Tuning a minibinder against an alpha/beta hydrolase-like domain

This site asked a binder to grip a surface built mostly from loops, where prolines and phenylalanines lie among arginines, asparagines and exposed backbone. Covering the nonpolar patches meant also finding partners for the polar groups beside them. The target was a KANL3/Tex30 alpha/beta hydrolase-like domain-containing protein from Actinomycetota, possibly a single domain of it. All structures and outcomes here came from computation, and none was measured experimentally.

Target sequence: MRDASIVTSSPFTKRNRPAGLVLTPGASADRDHHTLVAIDEALTDLPVLRLTLGTNRVPSAVKKIVAASEAFAAELGVSLDRLAYGGRSFGGRSCSVAVAEGLPAAALVLLSYPLHPPGKPDNLRVEHFPDIAVPTLFVSGRKDPFGTPDEFGEHVPAVAGPTTVEWVDGNHAPKNDAPVIEHVSAFLGY

Starting minibinder, 64 residues: MRYRVDLAALSPRDRETFRELMGMTPEELKRESDAGSATLSEEELMALLEVMRAEGIAVPYSRR

Predicted starting complex, target first:
Amino acid sequence: MRDASIVTSSPFTKRNRPAGLVLTPGASADRDHHTLVAIDEALTDLPVLRLTLGTNRVPSAVKKIVAASEAFAAELGVSLDRLAYGGRSFGGRSCSVAVAEGLPAAALVLLSYPLHPPGKPDNLRVEHFPDIAVPTLFVSGRKDPFGTPDEFGEHVPAVAGPTTVEWVDGNHAPKNDAPVIEHVSAFLGY
Amino acid sequence: MRYRVDLAALSPRDRETFRELMGMTPEELKRESDAGSATLSEEELMALLEVMRAEGIAVPYSRR
């Protein structure tokens, strides 16, 4: 019997699902962050590039993401628009900026997206959302001080492409990877 | 309640991480660093500690 608490929903078919995923860490983290590793290990049929950004500046991160995506697509023998991009916090935000600026993409996977710094709800990182035309997943902790469910409800509709918003228990750094993996797997069709 | 984070005690790399998490421009960080510390609310401090401690970064602070 299927577990009723898990709703399988994907904007992709098996034929058109992303061919690879570039996955990036938050500030101070690298490619070995536990959530990135857990996603990579769990989605055995999806090639994942865990990419250390080496910078906390969005323009520099975007350059690294673009260069890595070109190399990864070439390695896989696919066009750039077959790759999904995403990551935690700063990394996911940098991917969303890259895509909004014209990086061809199949999807975005945004984990603990930092709508605003804690305590600064008017300092929003949403200006680029209207330029995101691809299917986009948001997975965030219900108690994340970088963005509440009400704030996501207010701002995510500005994304031009189809959006999926999923919630897990936790704050900005949810410790339990299992529900995050379940949401990413369902969204990507893996 | 307010807290003072000792920016001088952070490495340049860790101050840059602090800047990104708190949504500061480089100019804002320079001003706070020249003043010696940044003042944070309890909510701001807890969010900062949550992320930086998970990455093994010690954040020296004191109650204001």

The binder engaged mainly through helices 1 and 3. On helix 1, E16 and E20 formed salt bridges with target R57 and R93, respectively, while T17, R19 and M22 supplied hydrogen bonds and L21 lay against target F146. On helix 3, A47, E50 and V51 met target P118, P145, N171 and H172. From helix 2, P26 rested on target R57. This design was the current lead at the outset. Every change below refers to a binder residue.

1. Our model suggested that E16P with R19D severely hindered recognition of the target. In helix 1, E16 had paired with target R57, and R19 had hydrogen-bonded to the backbone of target N56. The variant could not be placed reliably. Aspartate might suit a neighbouring arginine, but proline removed a salt-bridging group and may have disturbed the helix.

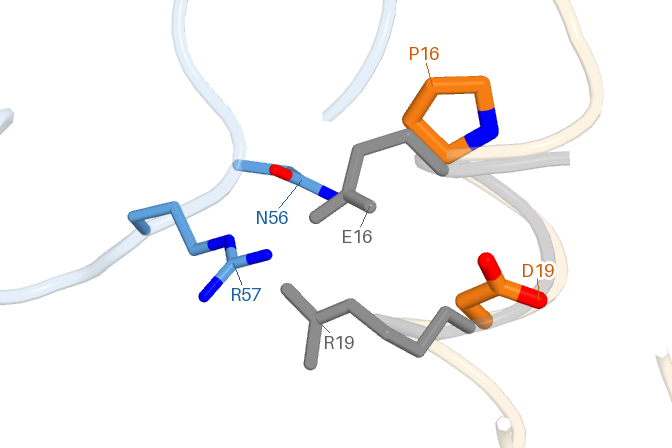
E16P and R19D beside target N56 and R57, with old side chains in gray, new ones in orange and target residues in blue. These views use one predicted model apiece and draw its polar contacts as dashes; some don't hold up in repeat predictions, and the text doesn't count them.

2. Versus the current lead, the E20V and E44R variant was probably a much weaker binder. E20 had lain against target N56 and F90 while pairing with R93, whereas E44, in helix 3, only grazed the target's P118 to K120 loop. No dependable complex emerged. Valine cannot form that salt bridge, and arginine may have been unwelcome near target K120.

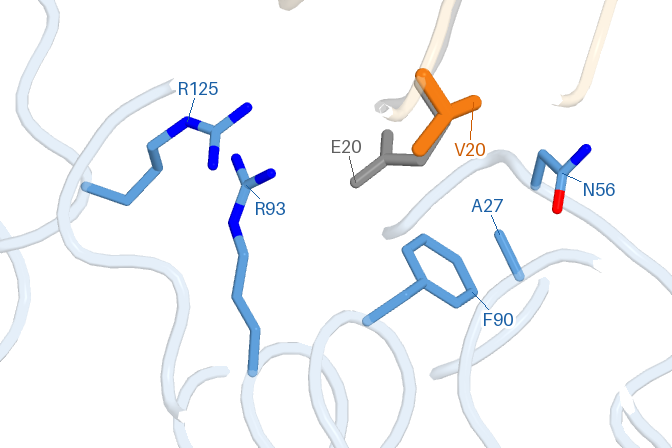
E20V with target A27, N56, F90, R93 and R125.

3. For T17R with E44F, the model expected binding to fall steeply. T17 had sat against target S28 and hydrogen-bonded to it, while E44 was peripheral. The new contacts were unresolved, though a long arginine plausibly crowded a space that accommodated threonine.

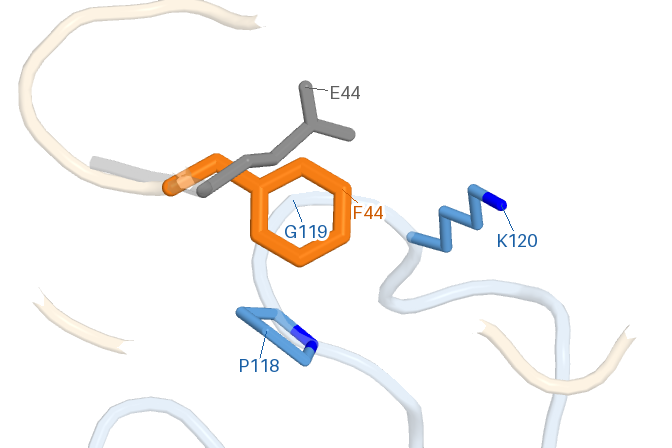
E44F, overlaid on the earlier design's pose, near target P118, G119 and K120.

4. In the calculations, E16N with G23S appeared to compromise binding badly, leaving the binder's position uncertain. Asparagine lacked the charge that E16 had offered target R57. G23, in the loop after helix 1, had skimmed target P117, N123 and R125, and serine may have restricted that turn.

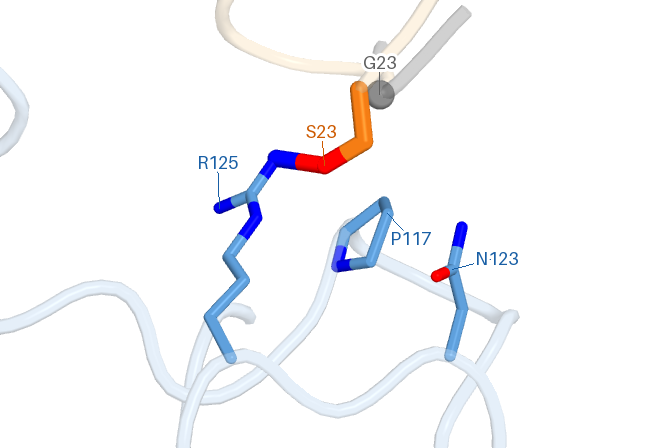
G23S beside target P117, N123 and R125.

5. With L21I and E55Y, the binder was predicted to underperform the current lead by a wide margin. L21 had leaned on target F146, and E55, in helix 3, had brushed target A29 and H33. With no trustworthy arrangement to inspect, both isoleucine's branching near the backbone and tyrosine's bulk remained possible causes.

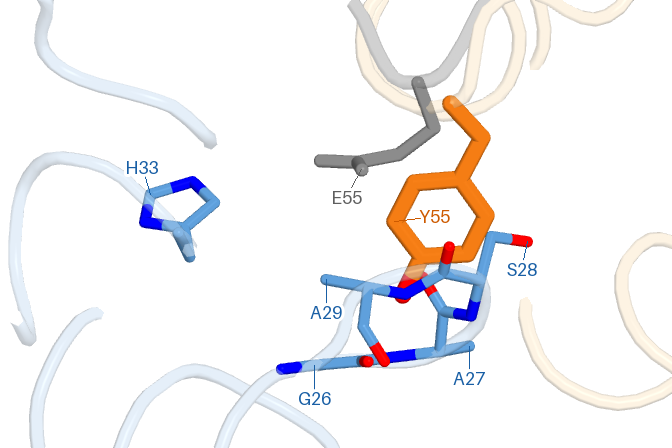
E55Y, overlaid on the earlier design's pose, near target S28, A29 and H33.

6. Predicted affinity following L21A and E50D turned out far lower, and the binder found no convincing fit. Both changes shortened contacting side chains: L21 had met target F146, and E50 had hydrogen-bonded to target N171. Losing nonpolar surface against the ring was a plausible cost, but the pair could not be separated.

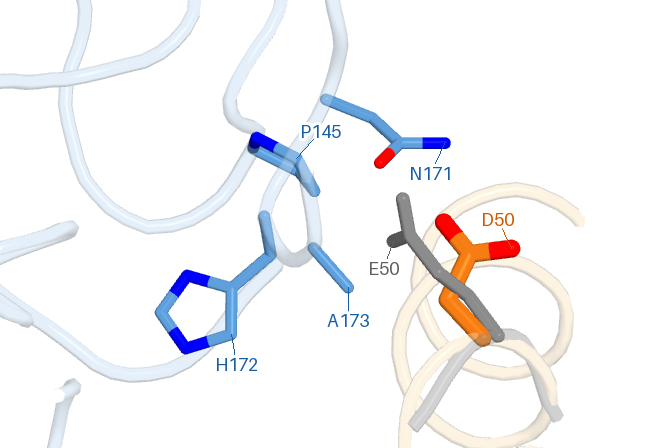
E50D, overlaid on the earlier design's pose, near target P145, N171 and H172.

7. Our model suggested that L21A with G23A greatly hindered recognition. Alanine again replaced the leucine facing target F146, and the binder's loop gained a methyl group near target P117. No reliable contacts could be read. A second setback with L21A cast suspicion on it without isolating it.

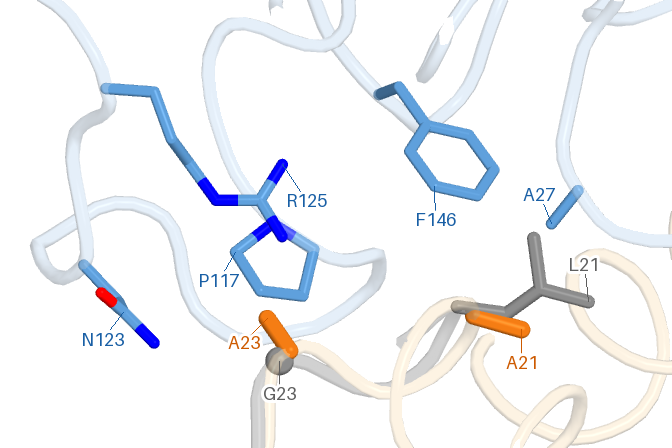
L21A and G23A, overlaid on the earlier design's pose, near target P117, R125 and F146.

8. Against the current lead, the R19Y and E55P variant was probably far weaker, with no settled binding geometry. Tyrosine removed a positive charge close to target R57, but also the arginine that had bonded to the backbone of target N56. Proline, which lacks a backbone amide hydrogen, may have distorted helix 3.

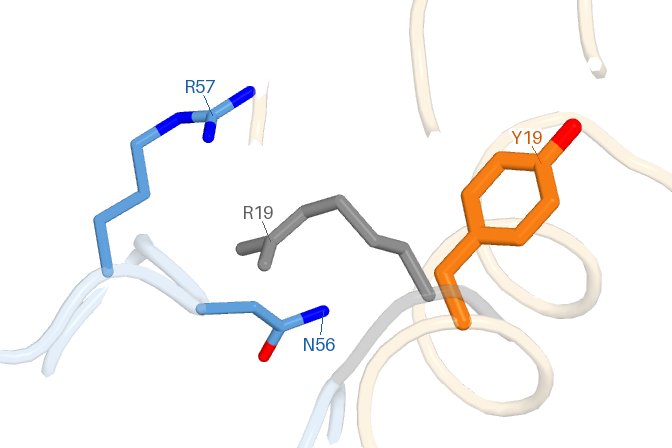
R19Y beside target N56 and R57.

9. For E44Y with E50Q, the model expected binding to drop sharply. E44 had scarcely reached target K120, and glutamine could in principle have kept the hydrogen bond from E50 to target N171. The complex was poorly defined, and the old contacts did not explain so large a loss.

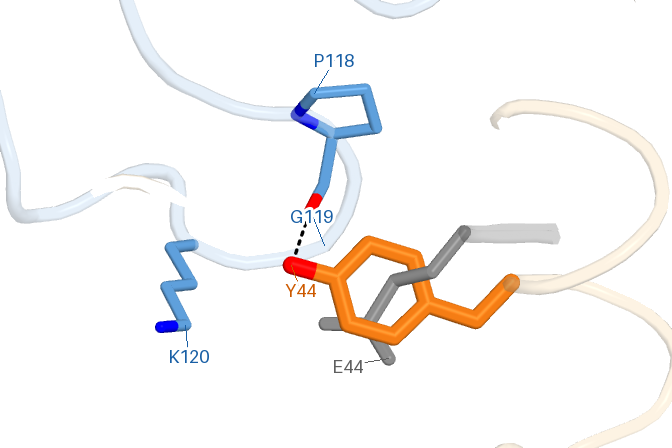
E44Y beside target P118, G119 and K120.

10. As modelled, E20W with G23I appeared to compromise binding severely, and no credible docking remained. Tryptophan offered an aromatic partner for target F90 but, like valine earlier, gave up the charge facing target R93. Isoleucine may also have strained the binder's glycine turn.

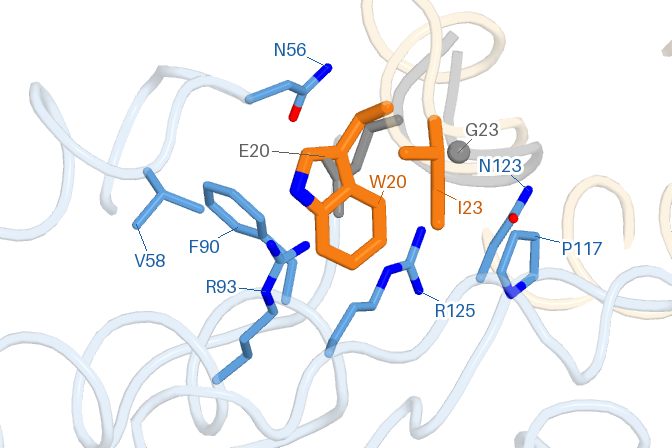
E20W and G23I with target N56, F90, R93, P117 and R125.

11. Carrying G23R and E28Q, the binder was predicted to fall far short of the current lead. Binder E28, in helix 2, had made no lasting target contact, which pointed tentatively to G23R. Although the variant's placement was unclear, arginine would have brought bulk and positive charge toward target R125.

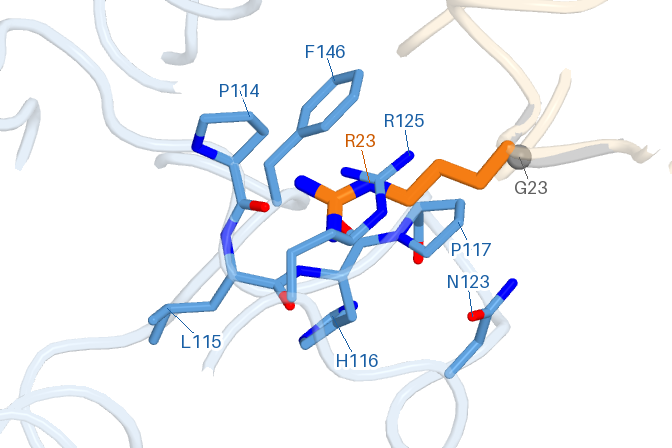
G23R, overlaid on the earlier design's pose, near target P117, N123 and R125.

12. Computed affinity after T17I and E55L was much lower. Both changes put hydrocarbon where polar groups had been, T17 beside target S28 and E55 near target A29 and H33. The new interface could not be established, but this stretch may have needed polar partners.

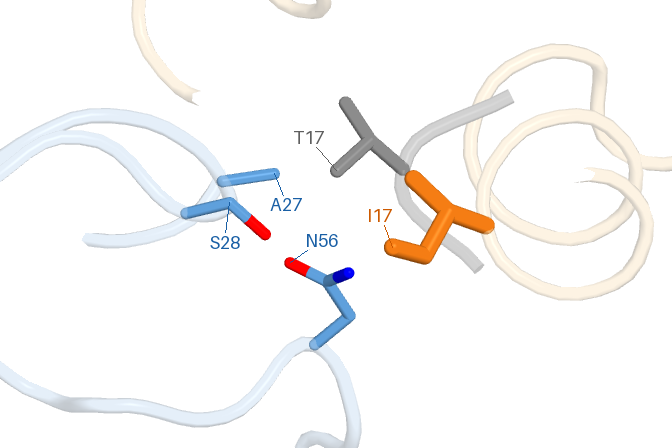
T17I beside target A27, S28 and N56.

13. Our model suggested that L21V with G23R strongly hindered recognition, giving no well-defined complex. Valine had less reach than leucine toward target F146, and arginine again replaced the glycine near target R125. Either could have been responsible.

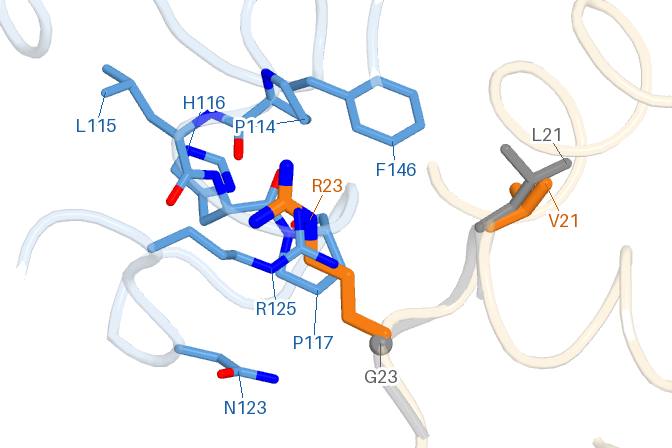
G23R and L21V, overlaid on the earlier design's pose, near target P117, R125 and F146.

14. Versus the current lead, the L21N and A47G variant was probably much the weaker binder. Asparagine made the partner of target F146 polar, while glycine removed the methyl that had nestled against target P118 and P145. The orientation was uncertain, consistent with weakening nonpolar contacts on both helices.

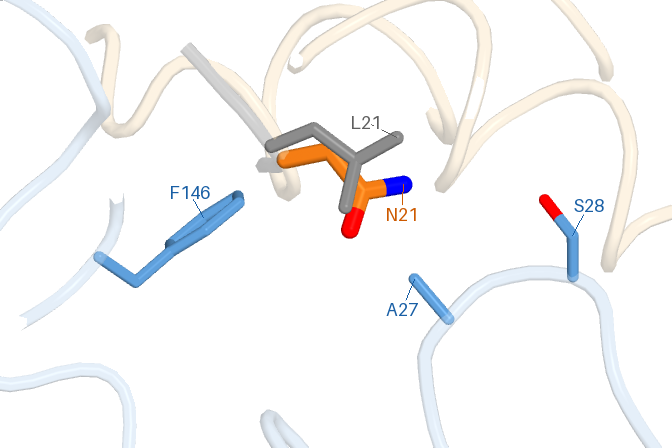
L21N, overlaid on the earlier design's pose, near target A27, S28 and F146.

15. For R13L with E55D, the model expected binding to rise. Where E55 had only brushed target A29 and H33, D55 hydrogen-bonded to target S28 and settled against S28 and A29. Binder T17 lost its own bond to that serine. Position 13, in helix 1, stayed marginal, exchanging a glancing contact with target S28 for one with N56. The shorter acid seemed the likelier contributor, perhaps by holding its carboxylate at a better distance, though it was not tested alone. Both changes were carried forward as the current lead.

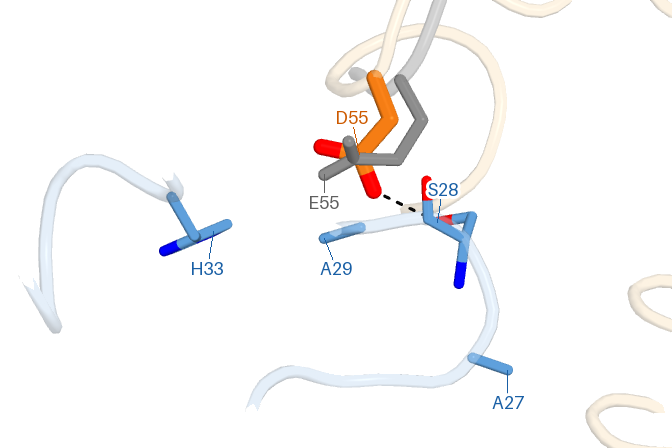
E55D beside target A27, S28, A29 and H33.

16. In the calculations, E16D with E50D appeared to boost binding. D16 kept the salt bridge to target R57 and added a hydrogen bond to target N56, while binder T17 lost one to that residue. D50 still bonded to and lay against target N171, but gave up a bond that E50 had made in the current lead to the backbone of target H172. Shorter acids have less flexibility to lose on binding, which may have offset these losses. E50D was evidently acceptable here, adding to the suspicion of L21A in design 6. Both changes joined the current lead.

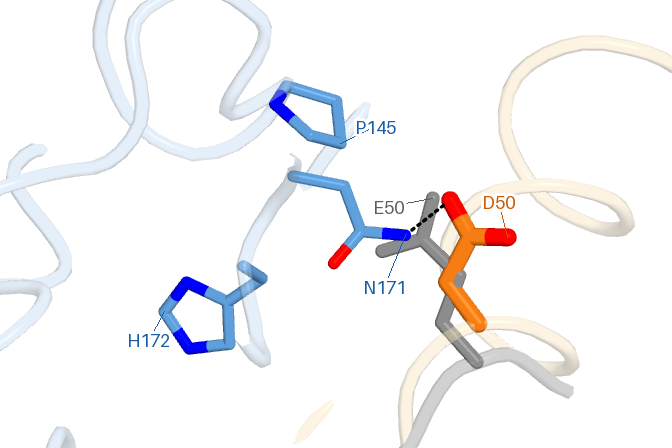
E50D beside target P145, N171 and H172.

17. With A47N and I57M, the binder was predicted to underperform the current lead badly, and it could not be positioned with confidence. A47 had fitted against target P118 and P145, whereas I57, in a binder loop, had hardly touched target S28. A larger, polar amide probably suited the prolines poorly.

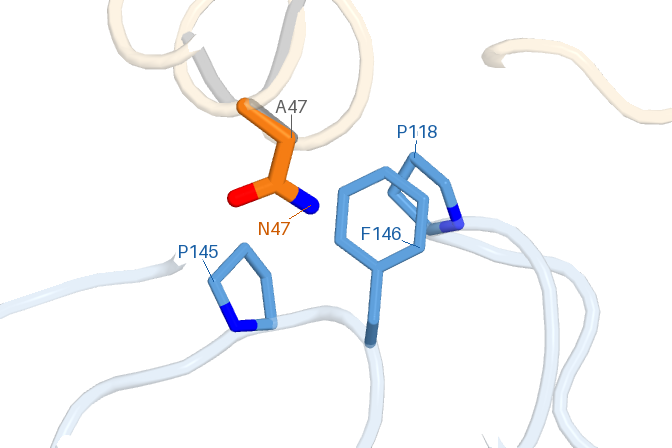
A47N, overlaid on the earlier design's pose, near target P118, P145 and F146.

18. Predicted affinity following L21M and M22Y turned out far lower. M21 still met target F146. Y22 kept the backbone hydrogen bond to target K120 but leaned on that lysine, whereas M22 had covered target P118. Elsewhere, binder T17 regained its bond to target S28, and binder E20 and G23 gained backbone hydrogen bonds to target R125 and K120, respectively. However, binder D16 and R19 lost their bonds to target N56, and E20 left target A27. Helix 1 seemed to have shifted into a less favorable position, and neither change was kept.

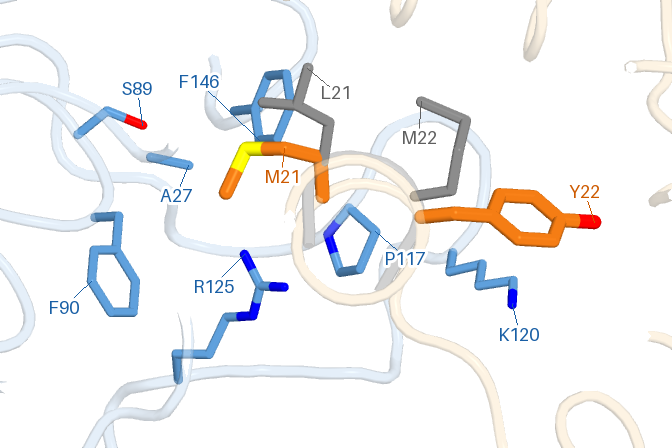
L21M and M22Y with target A27, F90, K120, R125 and F146.

Design 16 was the best overall, combining R13L, E16D, E50D and E55D. It was predicted to bind far better than the start, with a confidently modelled interface.

Final sequence: MRYRVDLAALSPLDRDTFRELMGMTPEELKRESDAGSATLSEEELMALLDVMRADGIAVPYSRR

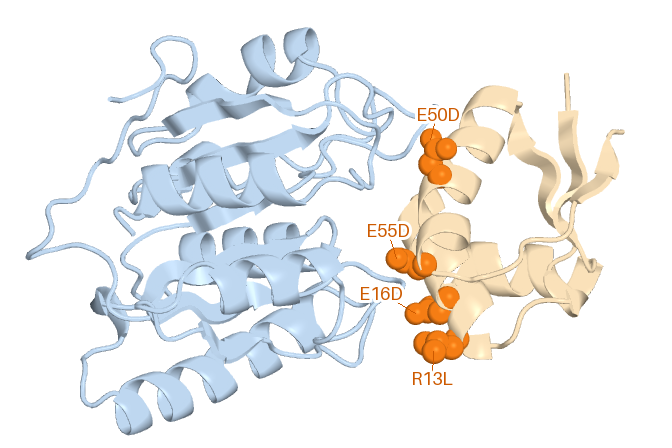
The whole final complex, with the target in pale blue, the binder in pale orange and the side chains that differ from the start as orange spheres.

The predictions favor a closely fitted nonpolar centre flanked by acids. On binder helix 1, that means aspartate at 16 for target N56 and R57, threonine at 17 for target A27 and S28, arginine at 19 for the target N56 backbone, and glutamate at 20 for target R93. Leucine at 21 and methionine at 22 cover target F146 and P118, followed by glycine at 23. On helix 3, they favor alanine at 47 against the target's prolines and aspartates at 50 and 55 for target N171 and S28. Binder V51 rests on target H172 but was never varied.

The predictions argue against removing those acids, putting proline in the contacting helices, enlarging binder G23, or reshaping binder L21 and A47. Because every design changed two residues, these preferences remain inferences. The shared feature of both predicted gains was shortening an interface glutamate to aspartate, which kept the charge while adjusting its reach.